Scientist: A proline sits in a loop of our target, a Corynebacterium polyketide cyclase, with several side chains of the starting nanobody gathered around it.

The target sequence is: MSPSSAPPPDQKIYEIARDLPRLPAWASGLASGTLSLIDANSLHLESPMGLVHTEFTPINTYGILDHVVTLPDGTKVLNPFRVIPHDTGSELIFTVRPNENFEEDCQAVAADLERLVALAEK

The starting binder is: EVQLVESGGGLVQPGGSLTLSCAASGFTFSSSDMAWYRQAPGKKRELVAGISDDGKTRYMDSVKGRFTISRDNAKNSVYLQMNSLRAEDTAVYYCAAMRNKRFLRLYWGQGTLVTVSS

Predicted structure:
Amino acid sequence: MSPSSAPPPDQKIYEIARDLPRLPAWASGLASGTLSLIDANSLHLESPMGLVHTEFTPINTYGILDHVVTLPDGTKVLNPFRVIPHDTGSELIFTVRPNENFEEDCQAVAADLERLVALAEK
Amino acid sequence: EVQLVESGGGLVQPGGSLTLSCAASGFTFSSSDMAWYRQAPGKKRELVAGISDDGKTRYMDSVKGRFTISRDNAKNSVYLQMNSLRAEDTAVYYCAAMRNKRFLRLYWGQGTLVTVSS
Repeated sequence: MSPSSAPPPDQKIYEIARDLPRLPAWASGLASGTLSLIDANSLHLESPMGLVHTEFTPINTYGILDHVVTLPDGTKVLNPFRVIPHDTGSELIFTVRPNENFEEDCQAVAADLERLVALAEK
Repeated sequence: EVQLVESGGGLVQPGGSLTLSCAASGFTFSSSDMAWYRQAPGKKRELVAGISDDGKTRYMDSVKGRFTISRDNAKNSVYLQMNSLRAEDTAVYYCAAMRNKRFLRLYWGQGTLVTVSS
């Protein structure tokens, strides 16, 4: 029953989300064996058609988790992701772009964010 | 709800053959990239073969010439034909889907065990 709970402080959520080795604990599409950390800000995913590079905004105090995904063909996609303070907790904002799977992507992101909040509430 | 159901695993002697199948549902299969990954005990999961929505394929080096990935969009299925099997091919094989190339998310089946043993 996570939606009715006040979220934890934005700093705690940011710390968990930005700890890239912990991504598989809450981002359900990421099996830990298919990720390789490249440096503090970046990782690779072994996707069906090749390596996908993901570059996060450097560690910061503003709750910015924006990241750019570079597909094997060189196409770049920005995923805006923010954790911002709210009077009683935090607000998590992830931008899902329109596409043929938009509703399913929104549901998947919402479920992932609920898991992230649940980790932070412990 | 995305579902990927693998089948066709089993025990086979070295030099033998198996065909793995993966039945997919809950997403637009024909626009998705599909793959087979495998994970041996104590090892990281690794890409074995991939097939794009338009039929382009890729293989890890150690399986080239022995394994063939294929898809049947009418049956929402992906296959892995494995020939000339070796003990090193022993692993759990996982079907995977990437539905949205721009969204960093893979969907996984539960896996099917392939054991190559004399």

That proline is target Pro48. What evidence do we have about swaps in the binder?

Colleague: Every structure and outcome here comes from a prediction model, with no binding measured. Each variant is built on, and compared with, the best design so far, the incumbent.

Scientist: Take Arg99→Leu/Phe103→Tyr. Arg99 touches target Glu104 and forms a salt bridge with Asp105, while Phe103 rests on target Phe94 and Val109. Which binds more tightly, the variant or the start?

Colleague: The variant is predicted to, and becomes the incumbent. Leu99 lies against target Asn101 and Glu104. Tyr103 touches target Asn79, Phe94, Val96 and Asp105, and hydrogen-bonds to the Arg97 backbone. A hydroxyl may suit this partly polar surface, but either swap could be responsible.

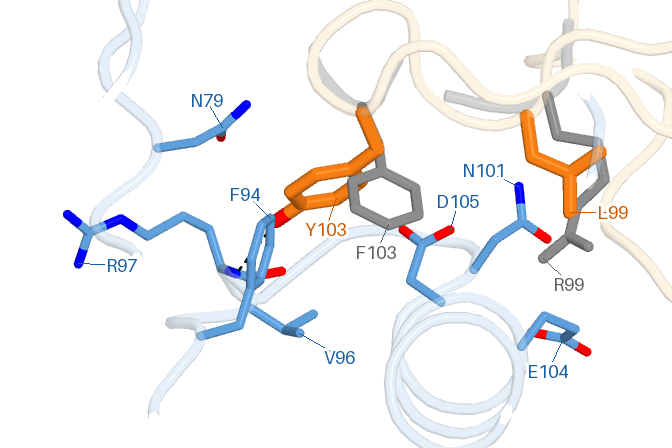
Arg99→Leu/Phe103→Tyr near target Phe94, Arg97 and Glu104, with old side chains gray, new ones orange and target residues blue. In every panel, a dashed line is a polar contact in that particular model; a bond that most other predictions lack is treated as absent in the text.

Scientist: Binder Thr28 contacts target Glu100 and Asn101, and Tyr103 has that bond to Arg97. How does Thr28→Tyr/Tyr103→His change affinity?

Colleague: Predicted affinity is about the same, so the incumbent stays. Tyr28 loses a hydrogen bond to the target's Glu100 backbone, while His103 leaves target Phe94 but bonds to Asp105. Losses and gains may cancel.

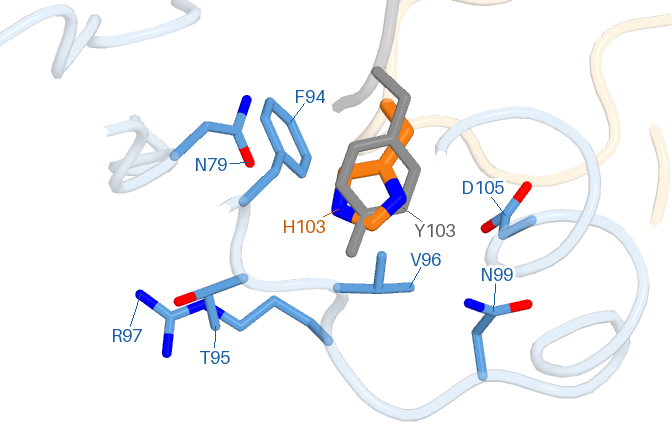
Tyr103→His beside target Phe94, Val96, Arg97 and Asp105.

Scientist: Binder Arg105 touches target Ala108 and pairs with Asp112. Verdict on Arg105→Lys?

Colleague: Beneficial in the model, and carried forward. Lys105 gives up the salt bridge and touches target Ser28, while binder Tyr103 now reaches target Ala108. The smaller side chain may leave the tyrosine room against that helix.

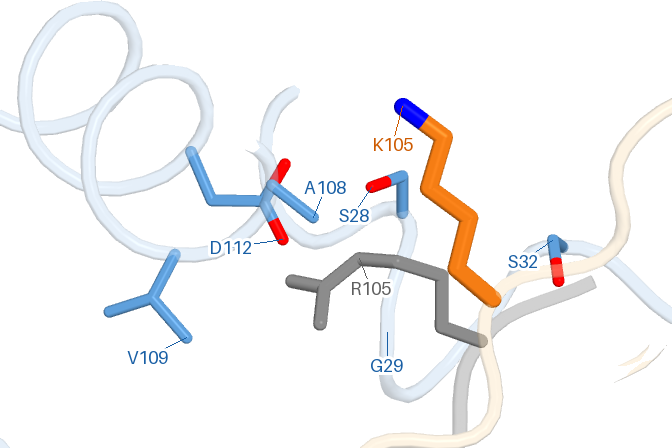
Arg105→Lys with target Ser28, Ala108 and Asp112.

Scientist: Leu99 lies against target Asn101 and Glu104, with a backbone hydrogen bond to the former. Which binds more tightly, Leu99→Tyr or the incumbent?

Colleague: The incumbent, by a wide predicted margin. Tyr99 touches both residues but loses the backbone bond, and binder Tyr103 leaves target Ala108 and Val109. The bulky ring probably displaces the binder's CDR3 loop.

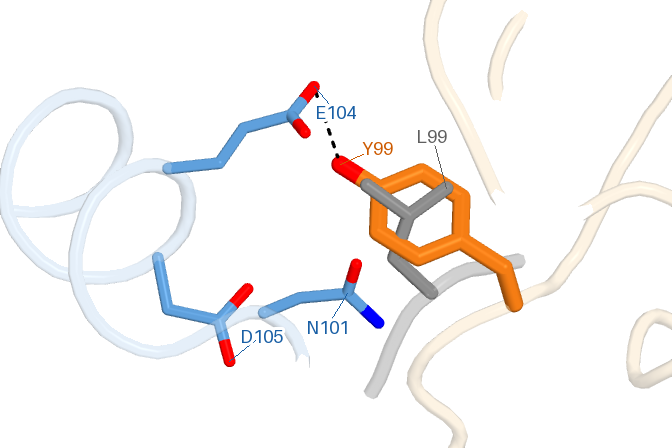
Leu99→Tyr beside target Asn101, Glu104 and Asp105.

Scientist: Lys56 only grazes target Met49, and Lys101 rests on target Leu71. What does Lys56→Met/Lys101→Trp do to affinity?

Colleague: It probably lowers it, according to the model. Met56 remains peripheral, and Trp101 adds target Val77, but binder Leu99 loses its backbone bond and Tyr103 shifts. Accommodating tryptophan may cost more than it earns, though neither swap is isolated.

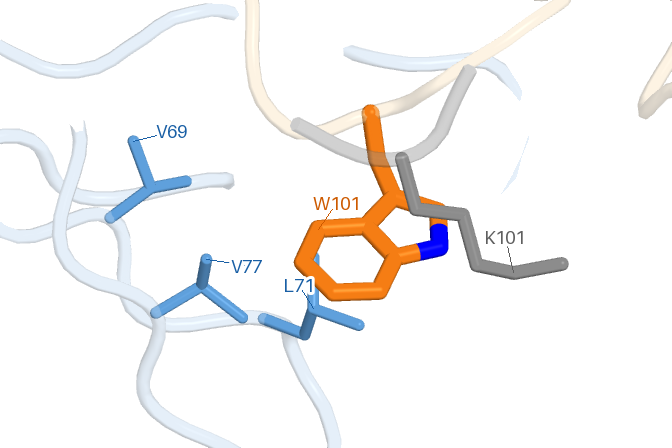
Lys101→Trp near target Val69, Leu71 and Val77.

Scientist: Ile51 brushes target Met49. Arg58 forms a salt bridge with target Glu46 and covers Met49 and Gly50. Verdict on Ile51→Thr/Arg58→Tyr?

Colleague: Detrimental, as modelled. Thr51 has no lasting contact, and Tyr58 hardly reaches target Pro48. Losing arginine's contacts with little in return is a plausible cause.

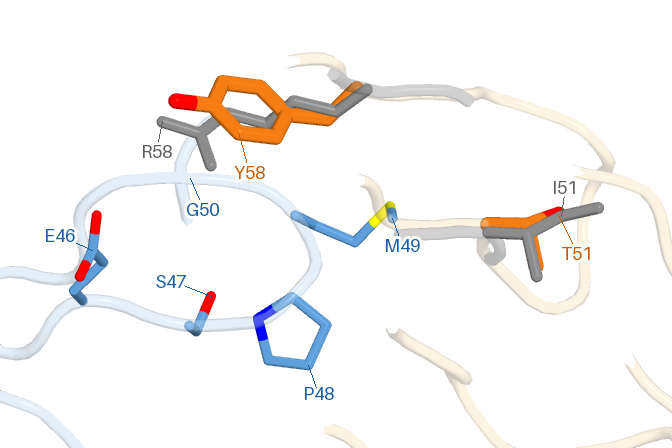
Ile51→Thr/Arg58→Tyr with target Glu46, Pro48 and Met49.

Scientist: Compare Leu99→Pro, replacing the leucine on target Asn101 and Glu104, with the incumbent. Which holds more tightly?

Colleague: The incumbent is predicted to, by far. Pro99 still touches target Asn101 but loses the backbone bond and Glu104. Proline's short reach and constrained backbone probably fit poorly here.

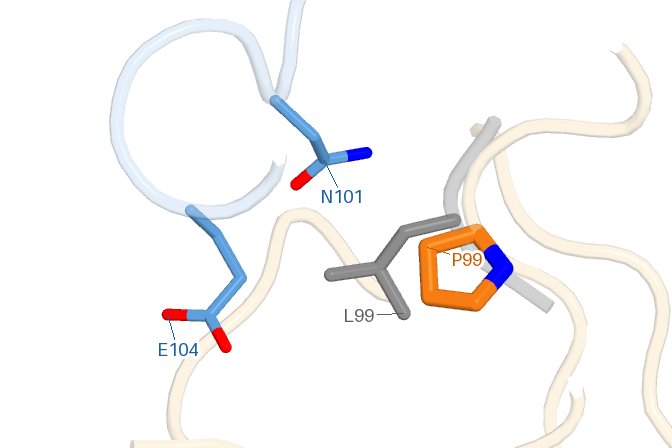
Leu99→Pro beside target Asn101 and Glu104.

Scientist: Next to that leucine, Met98 lies on target Ser47 and Pro48. How does Met98→Gln/Leu99→Pro change affinity?

Colleague: Computed affinity falls sharply. Gln98 keeps only target Pro48, and Pro99 makes just a backbone bond to target Asn101. Proline alone already does badly, so glutamine's share is unclear.

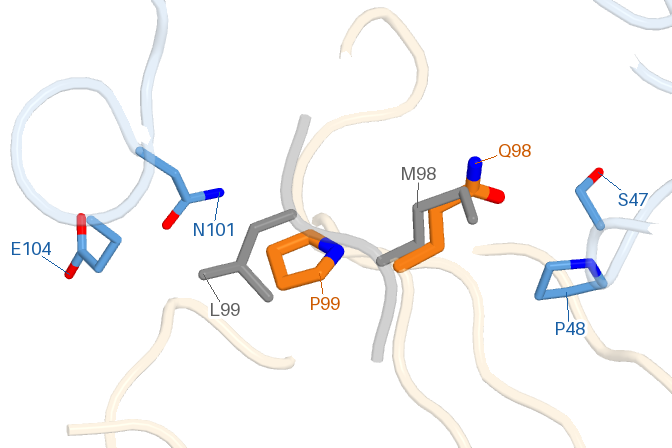
Met98→Gln/Leu99→Pro with target Ser47, Pro48, Asn101 and Glu104.

Scientist: Arg58 holds target Glu46, Met49 and Gly50, while Tyr107 skims target Glu104 and Ala108. Verdict on Arg58→Gly/Tyr107→Ile?

Colleague: Strongly detrimental in the prediction. Neither new residue keeps a steady contact, and binder Tyr103 loses a hydrogen bond to target Asp112. Glycine may loosen CDR2, or isoleucine may unsettle CDR3.

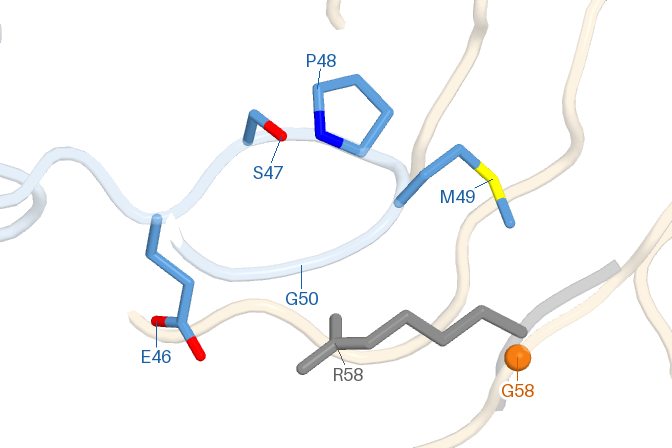
Arg58→Gly near target Glu46, Met49 and Gly50.

Scientist: Binder Gly50 lightly touches target Pro48 and Met49. Leu106 meets target Pro48 and Ser32, bonding to the serine through the backbone. Which binds better, Gly50→Leu/Leu106→Gln or the incumbent?

Colleague: The incumbent is expected to bind far better. The model cannot place the variant reliably, so there are no contacts to explain it. Crowding at binder position 50 and lost hydrophobic packing at 106 are only guesses.

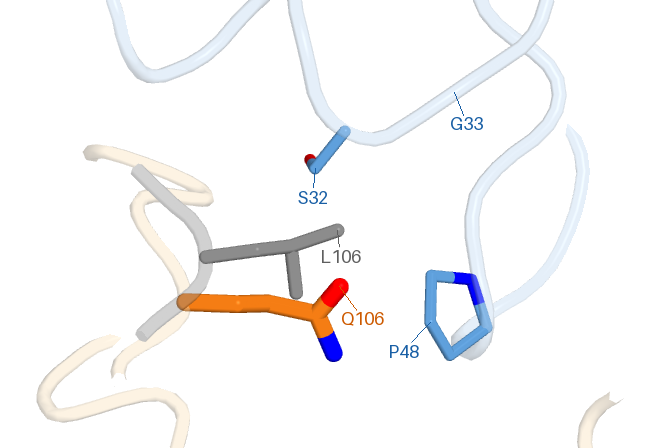
Leu106→Gln with target Ser32, Gly33 and Pro48.

Scientist: Ser52 sits against target Met49. How does Ser52→Gly affect affinity?

Colleague: It is predicted to lower it. Gly52 scarcely reaches the methionine, and binder Leu99 loses its backbone bond. Added flexibility may change how the binder sits.

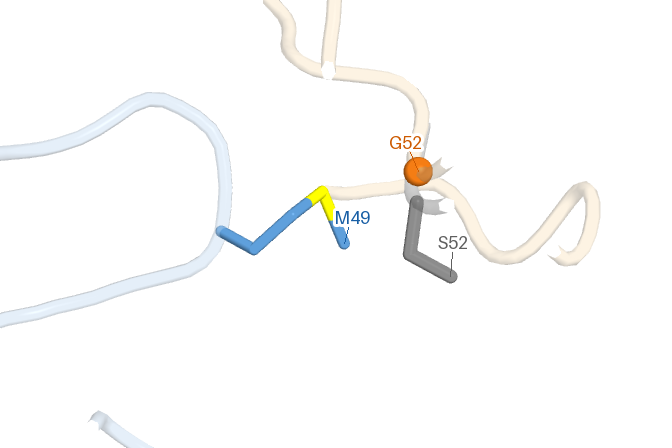
Ser52→Gly beside target Met49.

Scientist: Arg58 still pairs with target Glu46. Arg102 touches target Val77 and Arg97 and hydrogen-bonds with Leu78 and Asn79. Verdict on Arg58→Asn/Arg102→Tyr?

Colleague: Beneficial by prediction, making this the incumbent. Asn58 bonds to the backbone of target Pro48 and touches Met49. Tyr102 lies on target Val77, Arg97 and Asn99. Removing a positive charge beside Arg97 plausibly helps, and asparagine's bond may offset the lost salt bridge, but the credit cannot be divided.

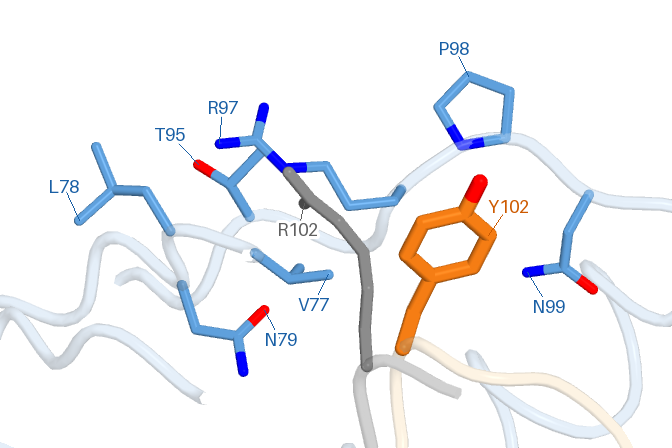
Arg102→Tyr among target Val77, Arg97 and Asn99.

Scientist: Leu99 still rests on target Asn101 and Glu104. Between Leu99→Ser and the incumbent, which is tighter?

Colleague: The incumbent, and the computed gap is large. Ser99 keeps the backbone bond to target Asn101 but loses the packing on both residues, suggesting that leucine's side chain matters in itself.

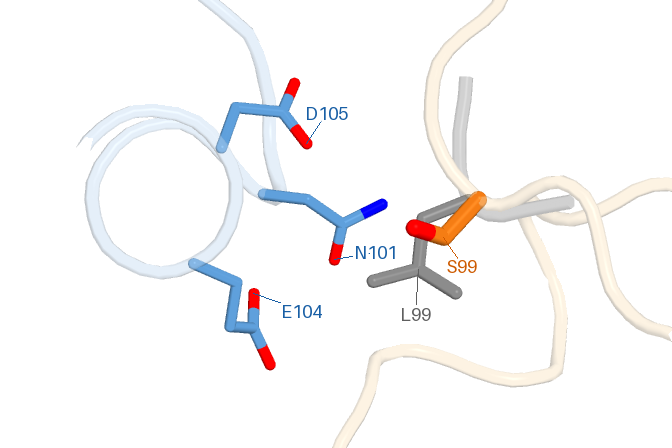
Leu99→Ser beside target Asn101, Glu104 and Asp105.

Scientist: Lys105 touches target Ser28. How does the reversal Lys105→Arg change affinity?

Colleague: Modelled affinity drops. Arg105 regains target Ala108 and the Asp112 salt bridge, but binder Tyr103 and Leu104 lose contacts with target Gly29. The bridge apparently does not repay the disturbance to its neighbours.

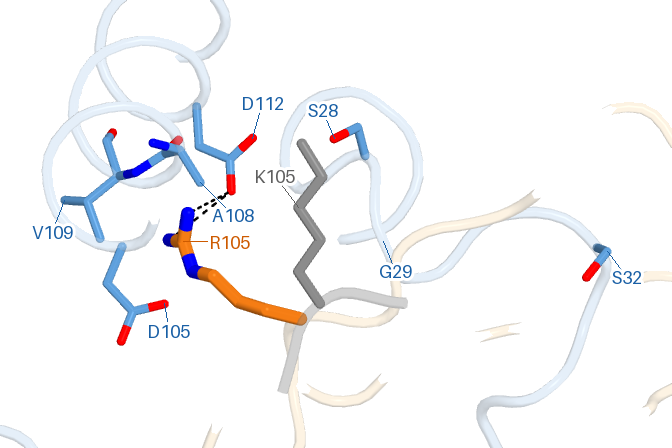
Lys105→Arg with target Ser28, Gly29, Ala108 and Asp112.

Scientist: Asn58 bonds to target Pro48. Tyr103 sits among target Gly29, Phe94, Ala108 and Val109 and hydrogen-bonds to Asp112. Verdict on Asn58→Arg/Tyr103→Phe?

Colleague: Detrimental, the model says. Arg58 touches target Met49 and Gly50 without recovering its salt bridge, and Phe103 loses target Phe94 and Asp112. Each swap removes a hydrogen bond, so both may contribute.

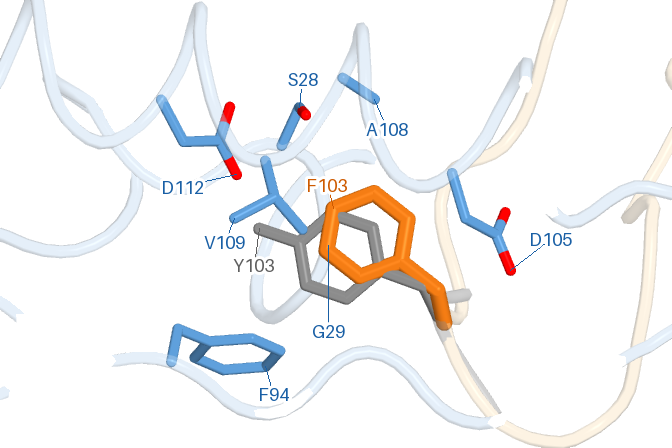
Tyr103→Phe among target Gly29, Phe94, Val109 and Asp112.

Scientist: Asn100 touches target Asn99 and bonds to Asp105. Leu104 nestles against target Leu45, Val52 and Leu71, its backbone bonded to that of Gly29. Which binds more tightly, Asn100→Thr/Leu104→Val or the incumbent?

Colleague: The prediction favors the incumbent. Thr100 keeps both partners, whereas Val104 retains only target Leu45. Valine is probably too short for this hydrophobic patch, though threonine may share the blame.

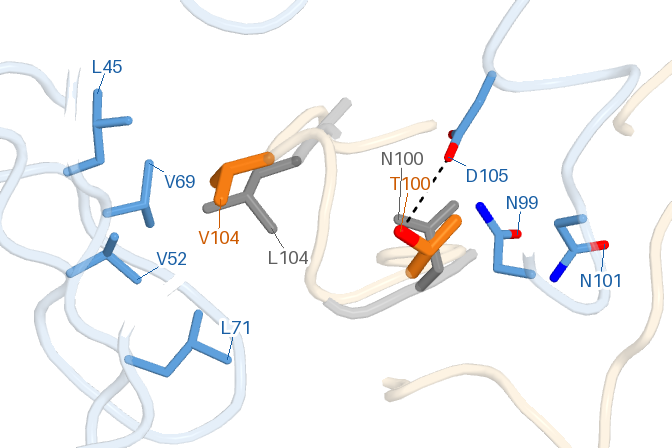
Asn100→Thr/Leu104→Val with target Leu45, Val52, Leu71 and Asp105.

Scientist: Asp33 just grazes target Pro48 and Met49, and Asn100 contacts target Asn99 and Asp105. How does Asp33→Ala/Asn100→Ser change affinity?

Colleague: Predicted affinity rises, and both swaps are kept. Ala33 still makes only glancing contact, and Ser100 keeps just the bond to target Asp105. These contacts don't explain the gain, though removing a charge near a nonpolar loop could help.

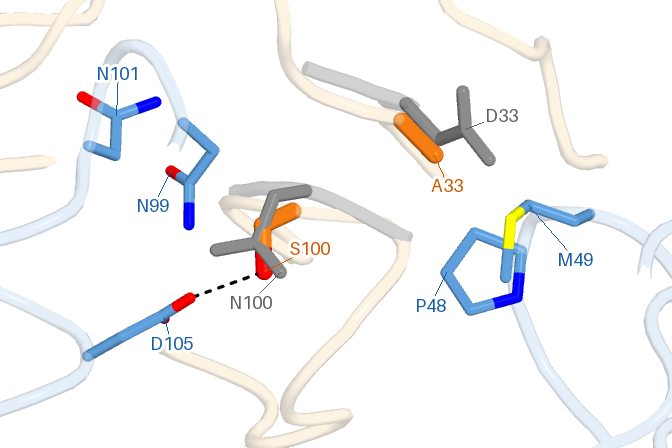
Asp33→Ala/Asn100→Ser near target Pro48, Met49 and Asp105.

Scientist: Leu104 lies on target Leu45 and Val52, and Leu106 on target Ser32 and Pro48. Verdict on Leu104→Ser/Leu106→Tyr?

Colleague: Severely detrimental, as computed. Tyr106 adds target Gly33, Glu46 and Ser47, but Ser104 keeps only its backbone bond to target Gly29. The extra contacts seemingly cannot replace the hydrophobic packing, and the ring might carry its own cost.

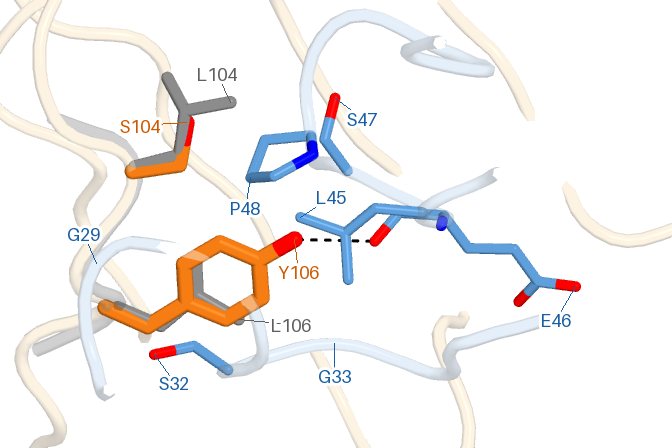
Leu104→Ser/Leu106→Tyr with target Gly29, Ser32, Leu45 and Pro48.

Scientist: Leu104→Val/Lys105→Leu replaces that same leucine on target Leu45 and Val52, plus the lysine on target Ser28. Does the variant or the incumbent bind more tightly?

Colleague: The incumbent, by a large predicted margin. Leu105 adds target Ala108, but Val104 loses target Val52 and its backbone bonds, and binder Tyr103 leaves target Gly29 and Ala108. Valine again seems too short, and Leu105 may compete with the tyrosine.

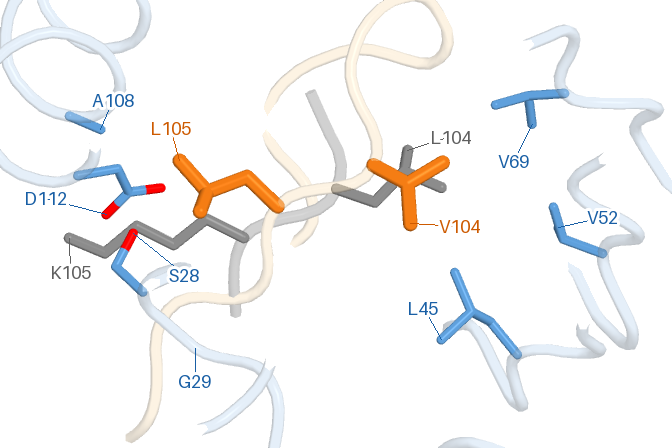
Leu104→Val/Lys105→Leu near target Ser28, Leu45, Val52 and Ala108.

Scientist: Which design comes out best overall?

Colleague: The one carrying Asp33→Ala/Arg58→Asn/Arg99→Leu/Asn100→Ser/Arg102→Tyr/Phe103→Tyr/Arg105→Lys. It is predicted to bind far better than the start, with a confidently modelled interface.

Its sequence is: EVQLVESGGGLVQPGGSLTLSCAASGFTFSSSAMAWYRQAPGKKRELVAGISDDGKTNYMDSVKGRFTISRDNAKNSVYLQMNSLRAEDTAVYYCAAMLSKYYLKLYWGQGTLVTVSS

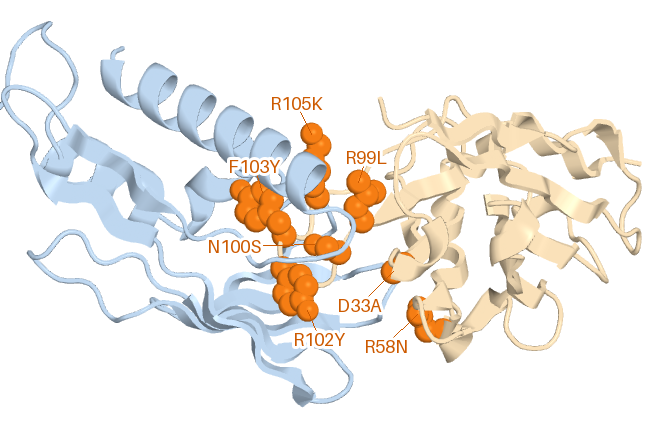
The final complex, with the target pale blue, the binder pale orange and side chains that differ from the start as orange spheres.

Scientist: So what does this target want from a binder?

Colleague: The predictions favor an interface carried mainly by CDR3. They prefer leucine at binder position 99, against target Asn101 and Glu104, and lysine over arginine at binder 105. Single swaps support both choices, as well as serine over glycine at binder 52.

Paired swaps suggest the rest, less certainly. Binder Leu104 covers target Leu45 and Val52, while binder Met98 and Leu106 meet target Pro48. Tyr102 offers an uncharged ring to target Arg97, and Tyr103 combines packing with a hydrogen bond to target Asp112. Compact polar side chains suit binder positions 58 and 100, bonding to the target's Pro48 backbone and Asp105, and alanine suits binder 33.

The predictions disfavor tyrosine, proline or serine at binder 99, shorter side chains at 104, and leaving 58 without a partner. They also warn against gaining a salt bridge or a bulky contact at the cost of the neighbouring residues' packing and backbone hydrogen bonds.